Mutating a minibinder against a family 9 glycosyltransferase

The target is a glycosyltransferase family 9 protein from Gammaproteobacteria.

Target sequence: MPYFWNDDGVYISKKAQKYLNEFHPNEVNRVTVIRQAALGDMIVTRPFMIEVRKFFPNAHITLSTTSDSLLGAPVDLADSVHIVPGKDRRKESLVSRFKEMASLPPQDIIFDLVCTNRSSYVTLLTKAKLKVSYPHRDHQARLLYDVTLKRSSFSCEAEIMLQMLMFFGHRPSLPLEFGLPDNRQIRDTESPYVVFFTGSAAPSKCYPMEQYKEVIRRLATRYPHLKFVLLEGVKSEESHDSWKGVFESHSNVTYQQRMPIDDVVEFLAKATLVISNDTGIRNAAIATHTPTLGLFIGTVPFRYLPSYESHYIVYNPDKSIASIEQVEAEAIRAIDETLQLREE

Starting binder: MRVFFVLILIKEEVPDYEELKELLKKIRDALKDPDDDGRIAVFGGIDEDDIFIKIFLFDLSKEEVKEKIKIIKEIMEKEGYNYTLKVITFD

Folding the sequences together gives this model.
């Protein structure tokens, strides 16, 4: 079976066709958005929640997620939150877990932004007039959902989700709003700083640590009046102790100890530029309208490159690891351009 | 609000990333509304088996949509792609 519906790229059930012929967004009363994801992908979901509110102004909006996906979840953008057992609650009885999955009242529309086994159970067990998703497989589309779209790979993830609303006639505006700190004006008036975050969820996505050290040294030397901040992560190789003594000769290189996520978001929002791997920290910076330089290895950057604002990448199409000189050159360009934007 | 969804599937050998990026730019530029009011959105993708382009046309008349589709077809024919094009609406 093809991964996508090669002939059409869209599936619309007979039920959906009838519903959509009489469709009025103002008459939609109950919408559930299913999202079960790590921190970065939960942040990326925020524009969808904002635009759902705009498109369905009279709806009660429920965010459905798992107990282990609450970090960064857009609970502030929903009227209620439906929490089902995640991996952290696997030992609870099957009956109890299914009861929680089935606890939603009938909905007008379900948007399943996950399309996993767990999200599929919530979708199956909930009555709805319309079930919308972007499943990876044709049989999932025809069996589980009423409307499905091919998932784009040449758009950022936030914009991909919005295509489910665009298909019904909703037109989101750019730049996307995340409902997070917008410090663009404050950023222009405060002392500039550049943030480095060297971590990632996958080792294969990490630009090598020794190369990072050399890039940071070169940039700190080139910009003696610009502050460079190394943001501490949760992993041992991301800690300040792993970098001890490395930057003794550079008084403009400091570290920022681990913070609660809301404080991390606020810190990134004030940065001139955030330099990182393909990681959730980069998504948080994008969400705050902060310029980014992303270092991509092995994966194409399209899903993580917004169509708006100042976002830079280093990526080799042959999937080789970029040289220190490549990264330095793009970092210099990104720093100079973002510092120039502050002046305008 | 009235929307027309245009789906293009390319049935021949997949162009590389830069070729598709340039094709999407050509389509965006050719369809650009002089008022630039966001009535046209163009997205694309490559996976292991497919190239596809998704175009959303908001608040255009049927005549305007026919004109935009003609432009899209002219680009696809000029570039020499073996493609299919489907238009979806709910009226």
């Amino acid at each position: 079976m093809p991964y996508f519906w090669n002939d059409d790229g869209v599936y619309i059930s007979k039920k959906a066709q009838k519903y959509l012929n009489e469709f009025h967004p103002n008459e939609v009363n109950r919408v559930t958005v299913i999202r079960q994801a790590a921190l970065g992908d939960m942040i990326v979901t925020r524009p969808f929640m904002i635009e759902v509110r705009k498109f369905f102004p009279n709806a009660h909006i429920t965010l459905s997620t798992t107990s282990d996906s609450l970090l960064g979840a857009p609970v502030d953008l929903a009227d209620s939150v439906h929490i089902v057992p995640g991996k952290d609650r696997r030992k609870e009885s099957l009956v109890s877990r299914f009861k929680e999955m089935a606890s939603l009242p009938p909905q007008d529309i379900i948007f399943d932004l996950v399309c996993t086994n767990r999200s599929s159970y919530v979708t199956l067990l909930t009555k709805a007039k319309l079930k919308v998703s972007y499943p990876h497989r044709d049989h999932q589309a025809r069996l589980l959902y009423d409307v499905t779209l091919k998932r784009s790979s040449f758009s950022c993830e936030a914009e991909i989700m919005l295509q489910m609303l665009m298909f019904f006639g909703h037109r989101p505006s750019l730049p996307l709003e995340f409902g997070l700190p917008d410090n663009r004006q404050i950023r222009d008036t405060e002392s500039p700083y550049v943030v480095f975050f060297t971590g990632s969820a996958a080792p294969s996505k990490c630009y090598p640590m020794e190369q990072y050290k050399e890039v940071i040294r070169r940039l700190a030397t080139r910009y003696p009046h610009l502050k460079f901040v190394l943001l501490e992560g949760v992993k041992s190789e991301e800690s300040h102790d792993s970098w001890k003594g490395v930057f003794e000769s550079h008084s403009n290189v400091t570290y920022q100890q681990r913070m609660p996520i809301d404080d991390v978001v606020e810190f990134l929002a004030k940065a001139t530029l955030v330099i990182s791997n393909d990681t959730g920290i980069r998504n948080a910076a994008i969400a705050t309208h902060t310029p980014t330089l992303g270092l991509f290895i092995g994966t194409v950057p399209f899903r993580y490159l917004p169509s708006y604002e100042s976002h830079y990448i280093v990526y080799n199409p042959d999937k080789s690891i970029a040289s220190i000189e490549q990264v330095e050159a793009e970092a210099i360009r990104a720093i100079d351009e973002t510092l120039q934007l502050r002046e305008e | 609000m009235r929307v027309f969804f245009v789906l293009i599937l390319i049935k021949e050998e997949v162009p590389d990333y830069e070729e598709l990026k340039e094709l999407l730019k050509k389509i965006r530029d050719a369809l650009k509304d002089p008022d630039d009011d966001g009535r046209i959105a163009v997205f694309g993708g490559i996976d292991e088996d497919d190239i596809f382009i998704k175009i959303f046309l908001f608040d255009l008349s049927k005549e305007e949509v026919k004109e935009k589709i003609k432009i899209i077809k002219e680009i696809m024919e000029k570039e020499g792609y073996n493609y299919t094009l489907k238009v979806i609406t709910f009226d």

All structures and binding effects here are computed predictions, and none has been measured.

1. With the starting binder as the parent sequence, the first candidate is F5->Y. F5, on binder strand 1, rests against target V10 and F167. Predicted affinity decreases, so the parent stays. Tyrosine keeps those contacts, while binder D47 reaches target K150 and binder K54 loses its hydrogen bond to target S152. The hydroxyl probably fits poorly among nonpolar neighbors.

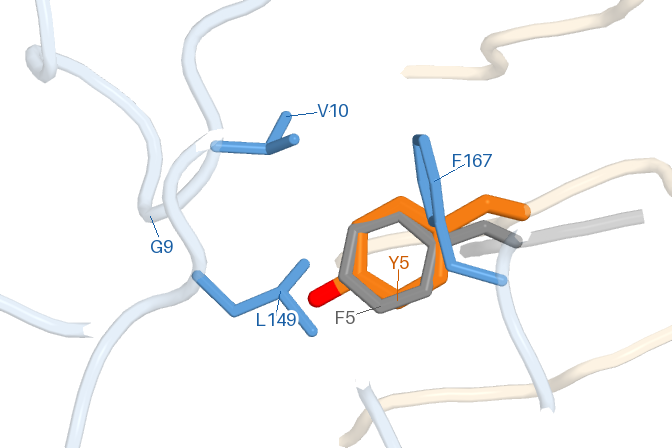
F5->Y near target V10 and F167, with the old side chain gray, the new one orange and target residues blue. In every panel, a dashed line is a polar contact in that particular model; the description keeps to bonds found in a majority of the models.

2. D49->Y changes a binder loop residue with no consistent target contact. It is predicted to improve binding and enters the parent sequence. The new ring meets target Y3, and binder G38 gains a backbone hydrogen bond to target R171. Added aromatic contact is a plausible reason.

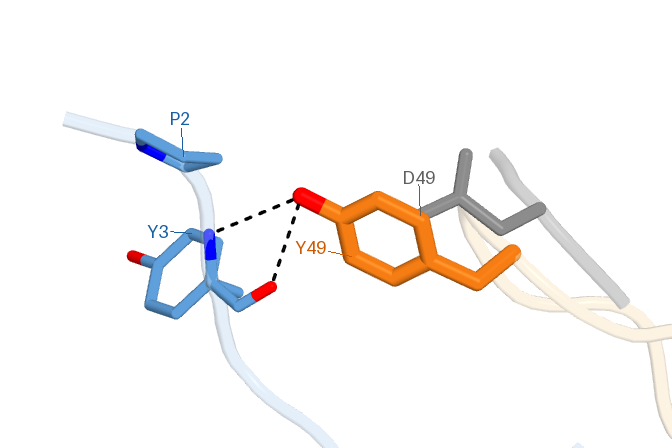
D49->Y beside target P2 and Y3.

3. F90->Q replaces a loop ring near the binder's C-terminus that contacts target I12, Q17, L20 and F167. Predicted affinity falls, and the mutation is dropped. Glutamine hydrogen-bonds to the backbone of target F167 and F168 and touches F168, while binder D91 loses a backbone bond to target N21. A flexible amide may be a poor substitute for a ring here.

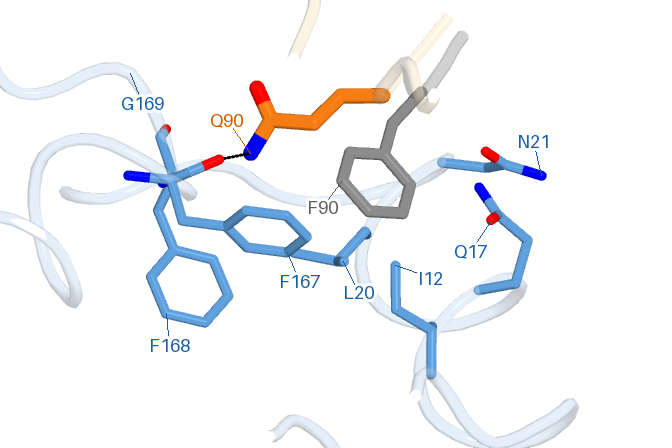
F90->Q with target I12, L20, F167 and F168.

4. In F5->Y + F58->L, binder F5 starts against target V10, L149 and F167, and F58, on strand 3, lies across target M166, G169, H170 and R171. The pair is predicted to impair binding severely and is discarded. No reliable bound arrangement emerges. F5->Y was already unfavorable alone, and shrinking F58 may add to the damage.

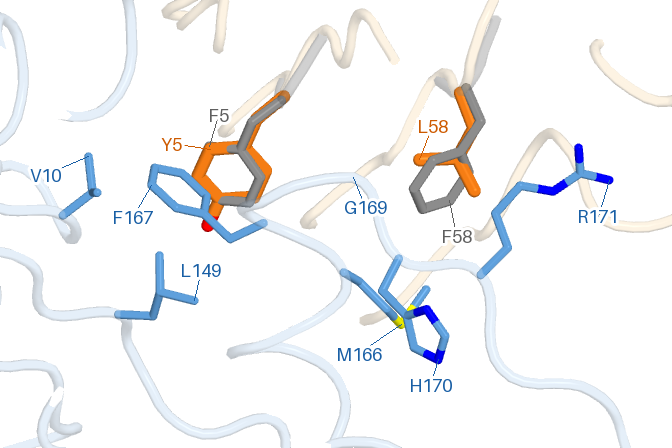
F5->Y + F58->L overlaid on the parent's pose, near target V10, F167, M166 and R171.

5. V3->E + F56->L alters a strand 1 valine touching target G169 and a strand 3 ring touching target Q163, M166 and F167. Predicted affinity decreases sharply, leaving the parent unchanged. The binder's placement becomes uncertain. Burying a charge or losing ring surface could be responsible, but the two cannot be separated.

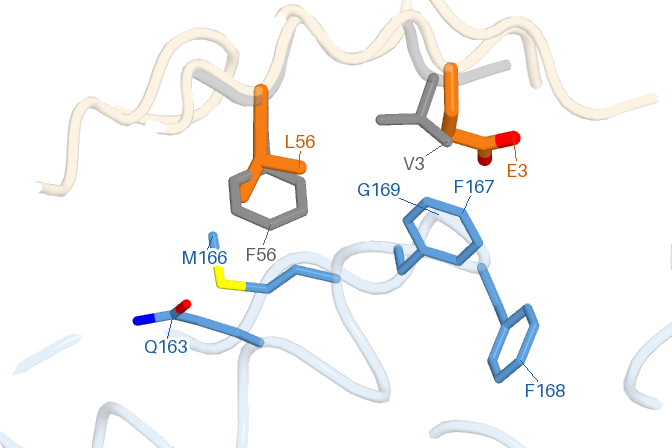
V3->E + F56->L overlaid on the parent's pose, near target Q163, M166, F167 and G169.

6. Next is A41->V + K54->L. A41, on binder strand 2, only grazes target M166, while K54, on strand 3, hydrogen-bonds to target Q163 and the K150 backbone. This candidate is predicted to impair binding and is set aside. Valine sits more fully against M166, but leucine makes neither hydrogen bond, and binder G38 and D91 lose their backbone bonds to the target. Leaving polar partners unsatisfied at position 54 is the likelier cost.

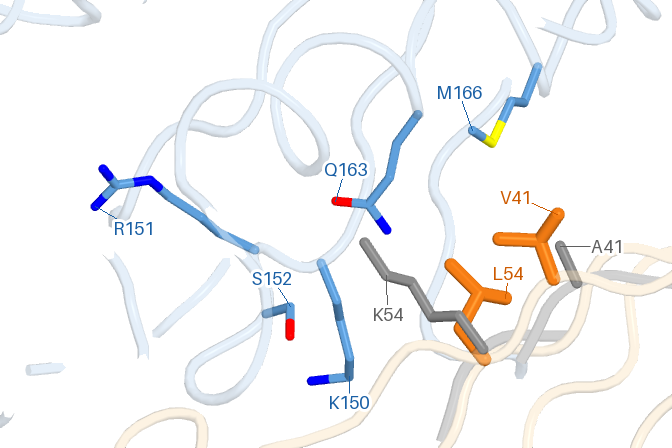
A41->V + K54->L among target K150, Q163 and M166.

7. K21->I + F52->H combines a binder helix 1 lysine that has no lasting target contact with a strand 3 ring lying along target K150, R151 and S152. Predicted affinity increases, and both mutations are carried forward. Isoleucine reaches target F302, while histidine keeps the K150 contact and hydrogen-bonds to the R151 backbone. Each seems to match its surroundings, one nonpolar and one polar, though either could account for the gain.

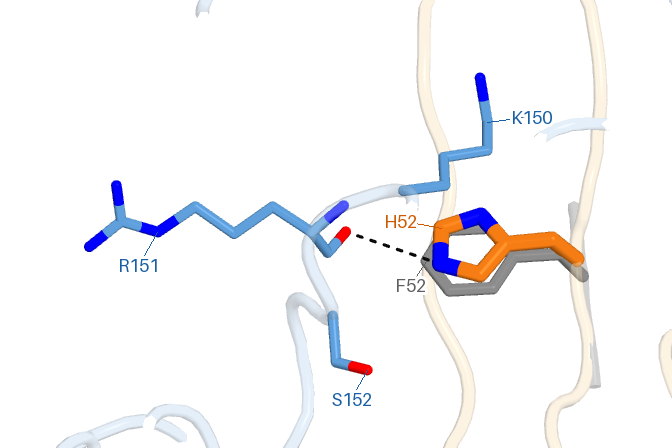
F52->H alongside target K150, R151 and S152.

8. In K54->N + T84->K, binder K54 starts out hydrogen-bonded to target S152, Q163 and the K150 backbone, and T84, on strand 4, has no regular partner. The pair is predicted to improve binding and gives the new parent sequence. Asparagine keeps the K150 and Q163 bonds, and K84 just brushes target D7. Binder M1, L9 and E18 gain contacts with target R171, G9 and P317, respectively. A neutral amide may suit the positive K150 and R151 neighborhood better than lysine, but neither mutation is tested alone.

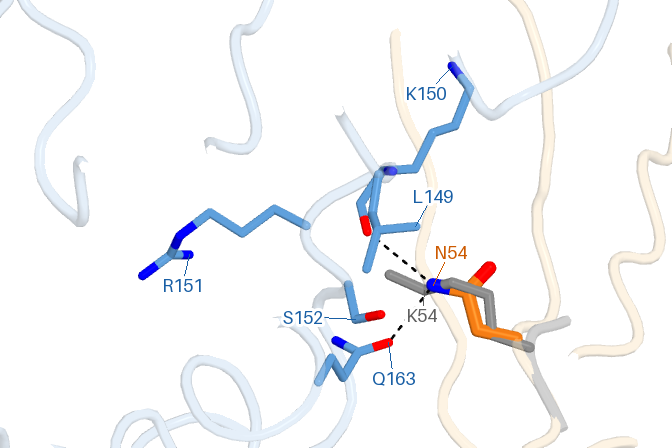
K54->N near target K150, S152 and Q163.

9. E18->R reverses the charge of a binder helix 1 residue resting on target P317. Predicted affinity is essentially unchanged, and the parent keeps E18. Arginine only skims the proline, suggesting that this contact contributes little.

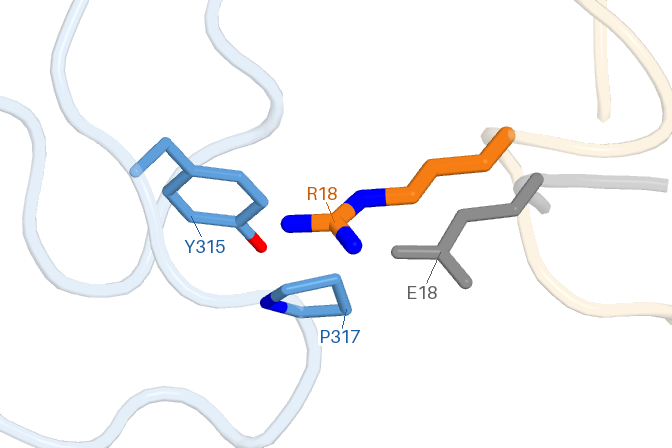
E18->R near target Y315 and P317.

10. F58->E puts an acid in place of the binder ring covering target M166, G169, H170 and R171. A large decrease in predicted affinity rules it out. Glutamate makes only glancing contact with G169 and R171, and binder D36 loses its salt bridge to R171. Despite the nearby positive charge, this site appears to need a broad ring.

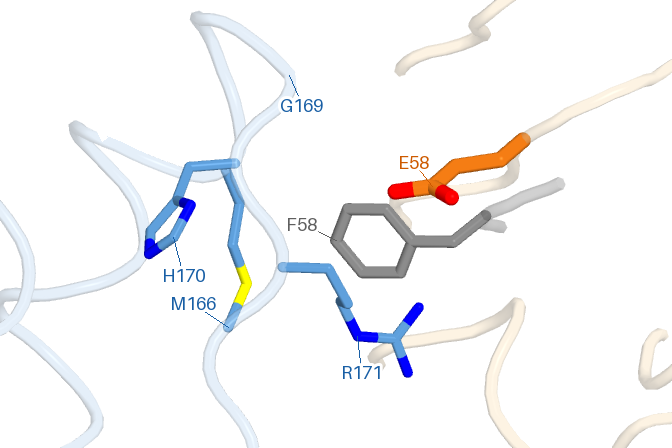
F58->E with target M166, G169, H170 and R171.

11. N54->D + F58->R changes the binder amide bonded to target Q163 and the K150 backbone, along with the ring over target M166 and G169 to R171. Binding is predicted to be strongly impaired, and neither mutation is kept. The complex has no dependable geometry to inspect. Aspartate cannot donate a hydrogen bond to a backbone carbonyl, and arginine brings like charge near target R171, so both are suspects.

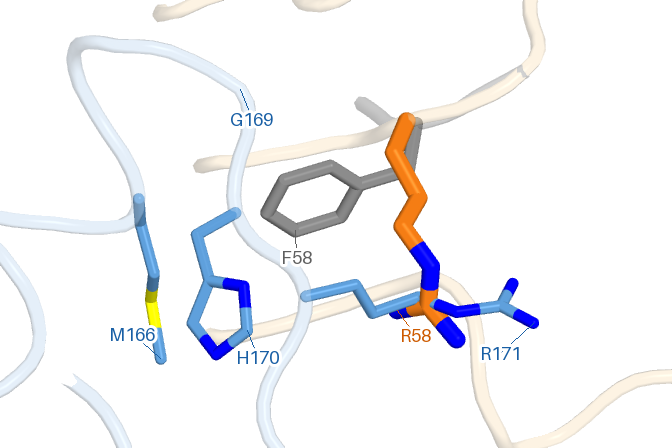
F58->R overlaid on the parent's pose, near target M166, H170 and R171.

12. G44->Y adds a side chain on binder strand 2, where the backbone hydrogen-bonds to that of target S153 and F154. Predicted affinity decreases, so glycine stays. The backbone bonds survive and tyrosine touches F154, but binder L24 loses that same partner, and binder M1 and E18 lose contacts too. The ring may crowd a spot that helix 1 already fills.

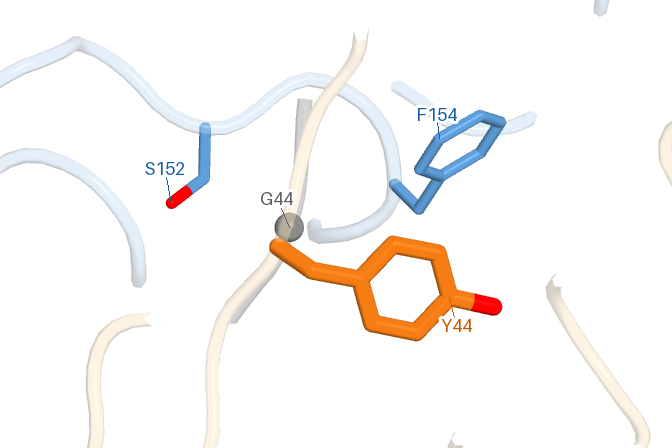
G44->Y beside target S152 and F154.

13. F5->H + L9->I changes binder strand 1, where F5 meets target V10, L149 and F167, and L9 meets target D7, D8 and G9. The candidate is predicted to impair binding and is not retained. Histidine hardly reaches L149 and F167, isoleucine keeps only D8, and binder I88 loses target I12. Thinner coverage of this surface is a likely cause, though the blame cannot be divided.

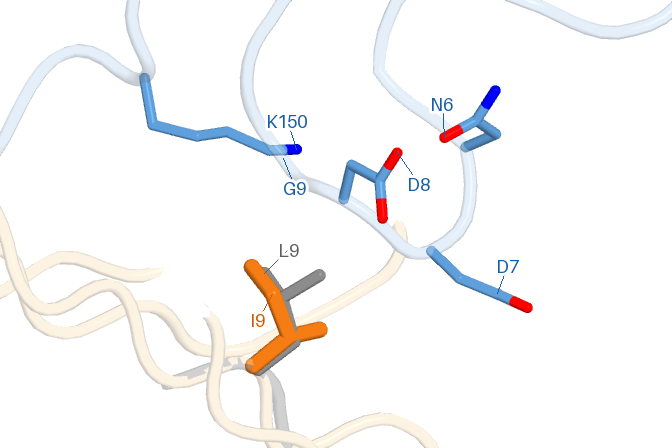
L9->I near target D7, D8 and G9.

14. F56->Y adds a hydroxyl to the binder ring against target Q163, M166 and F167. Predicted affinity holds about level, and the parent is unchanged. Tyrosine preserves those contacts and hydrogen-bonds to Q163, perhaps just repaying the cost of taking its hydroxyl out of water.

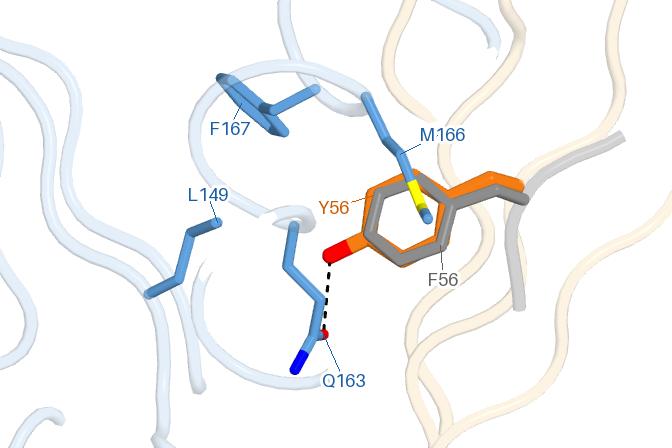
F56->Y among target Q163, M166 and F167.

15. F90->H swaps the binder loop ring that touches target I12, L20 and F167. There is little predicted effect on binding, and F90 remains. Histidine gives up I12 and L20 but stays against F167 and hydrogen-bonds to its backbone. Compared with the earlier glutamine, this suggests that a ring beside F167 matters more than the outer contacts.

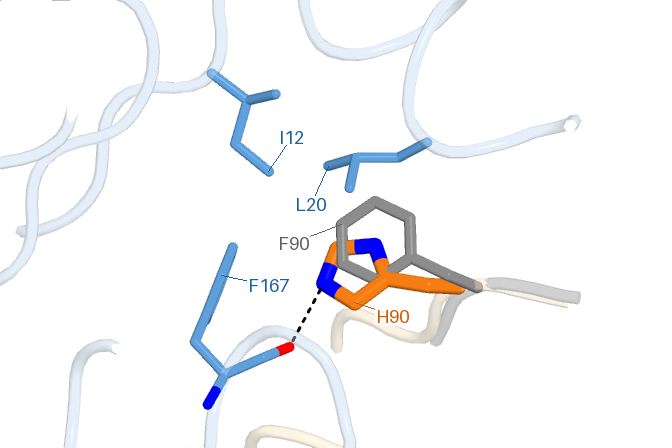
F90->H with target I12, L20 and F167.

16. P15->K + F58->R pairs a binder loop proline lacking stable target contact with the ring over target M166, G169, H170 and R171. Predicted affinity decreases, and the parent stands. K15 finds no partner. Arginine keeps much of the ring's footprint and bonds to the H170 backbone, while target R171 trades its salt bridge with binder D36 for one with D59. Losing the ring probably costs something, though removing the proline could too. The milder drop than in candidate 11 hints that N54->D contributed there.

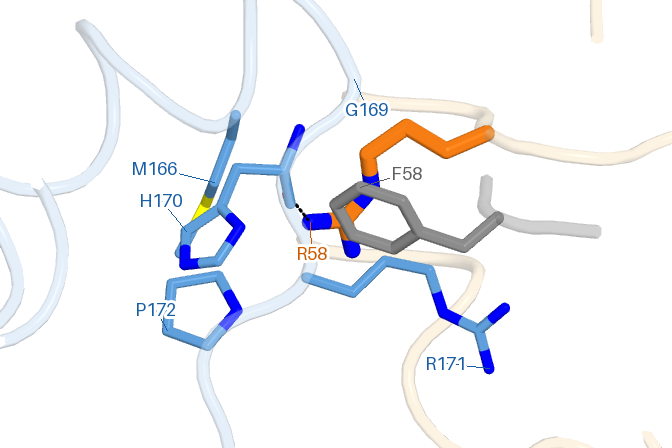
F58->R with target M166, G169, H170 and R171.

The best design overall is candidate 8, carrying K21->I + D49->Y + F52->H + K54->N + T84->K. Its predicted affinity is far higher than the starting binder's, and its interface is modelled with confidence, although Y49's contact with target Y3 does not persist in the final model.

Final binder: MRVFFVLILIKEEVPDYEELIELLKKIRDALKDPDDDGRIAVFGGIDEYDIHINIFLFDLSKEEVKEKIKIIKEIMEKEGYNYKLKVITFD

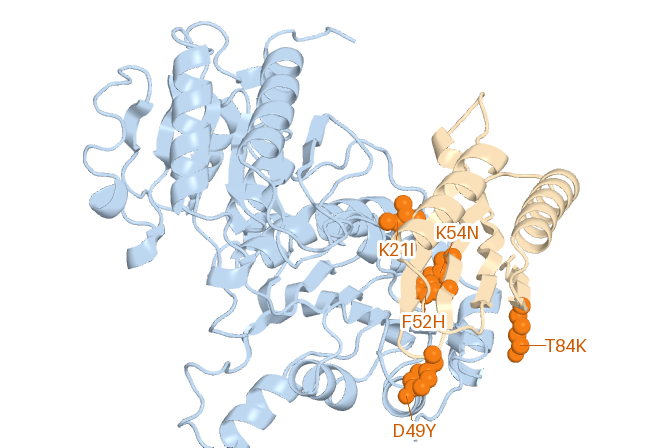
The final complex, with the target pale blue, the binder pale orange and side chains that differ from the start as orange spheres.

For this target, the predictions favor aromatic rings at binder positions 5, 56, 58 and 90, covering target V10, L149, M166, F167 and the loop through R171. Phenylalanine does best at 5 and 58, while tyrosine is tolerated at 56 and histidine at 90.

Along target K150 to S152 and Q163, they favor hydrogen-bonding side chains, with histidine at binder 52 and asparagine at 54, both introduced in paired mutations. Binder D47 and D50 form salt bridges with target K150. Target F154 pairs with the backbone of binder G44 and is covered by binder Y17, L20, I21, L24 and I46, with I21 also reaching target F302. Tyrosine is favored over aspartate at binder 49.

The predictions argue against charge at binder 58, tyrosine at 5, bulk at 44 and glutamine at 90. On the weaker evidence of paired mutations, they also disfavor leucine or aspartate at 54, histidine at 5 and leucine at 56 or 58.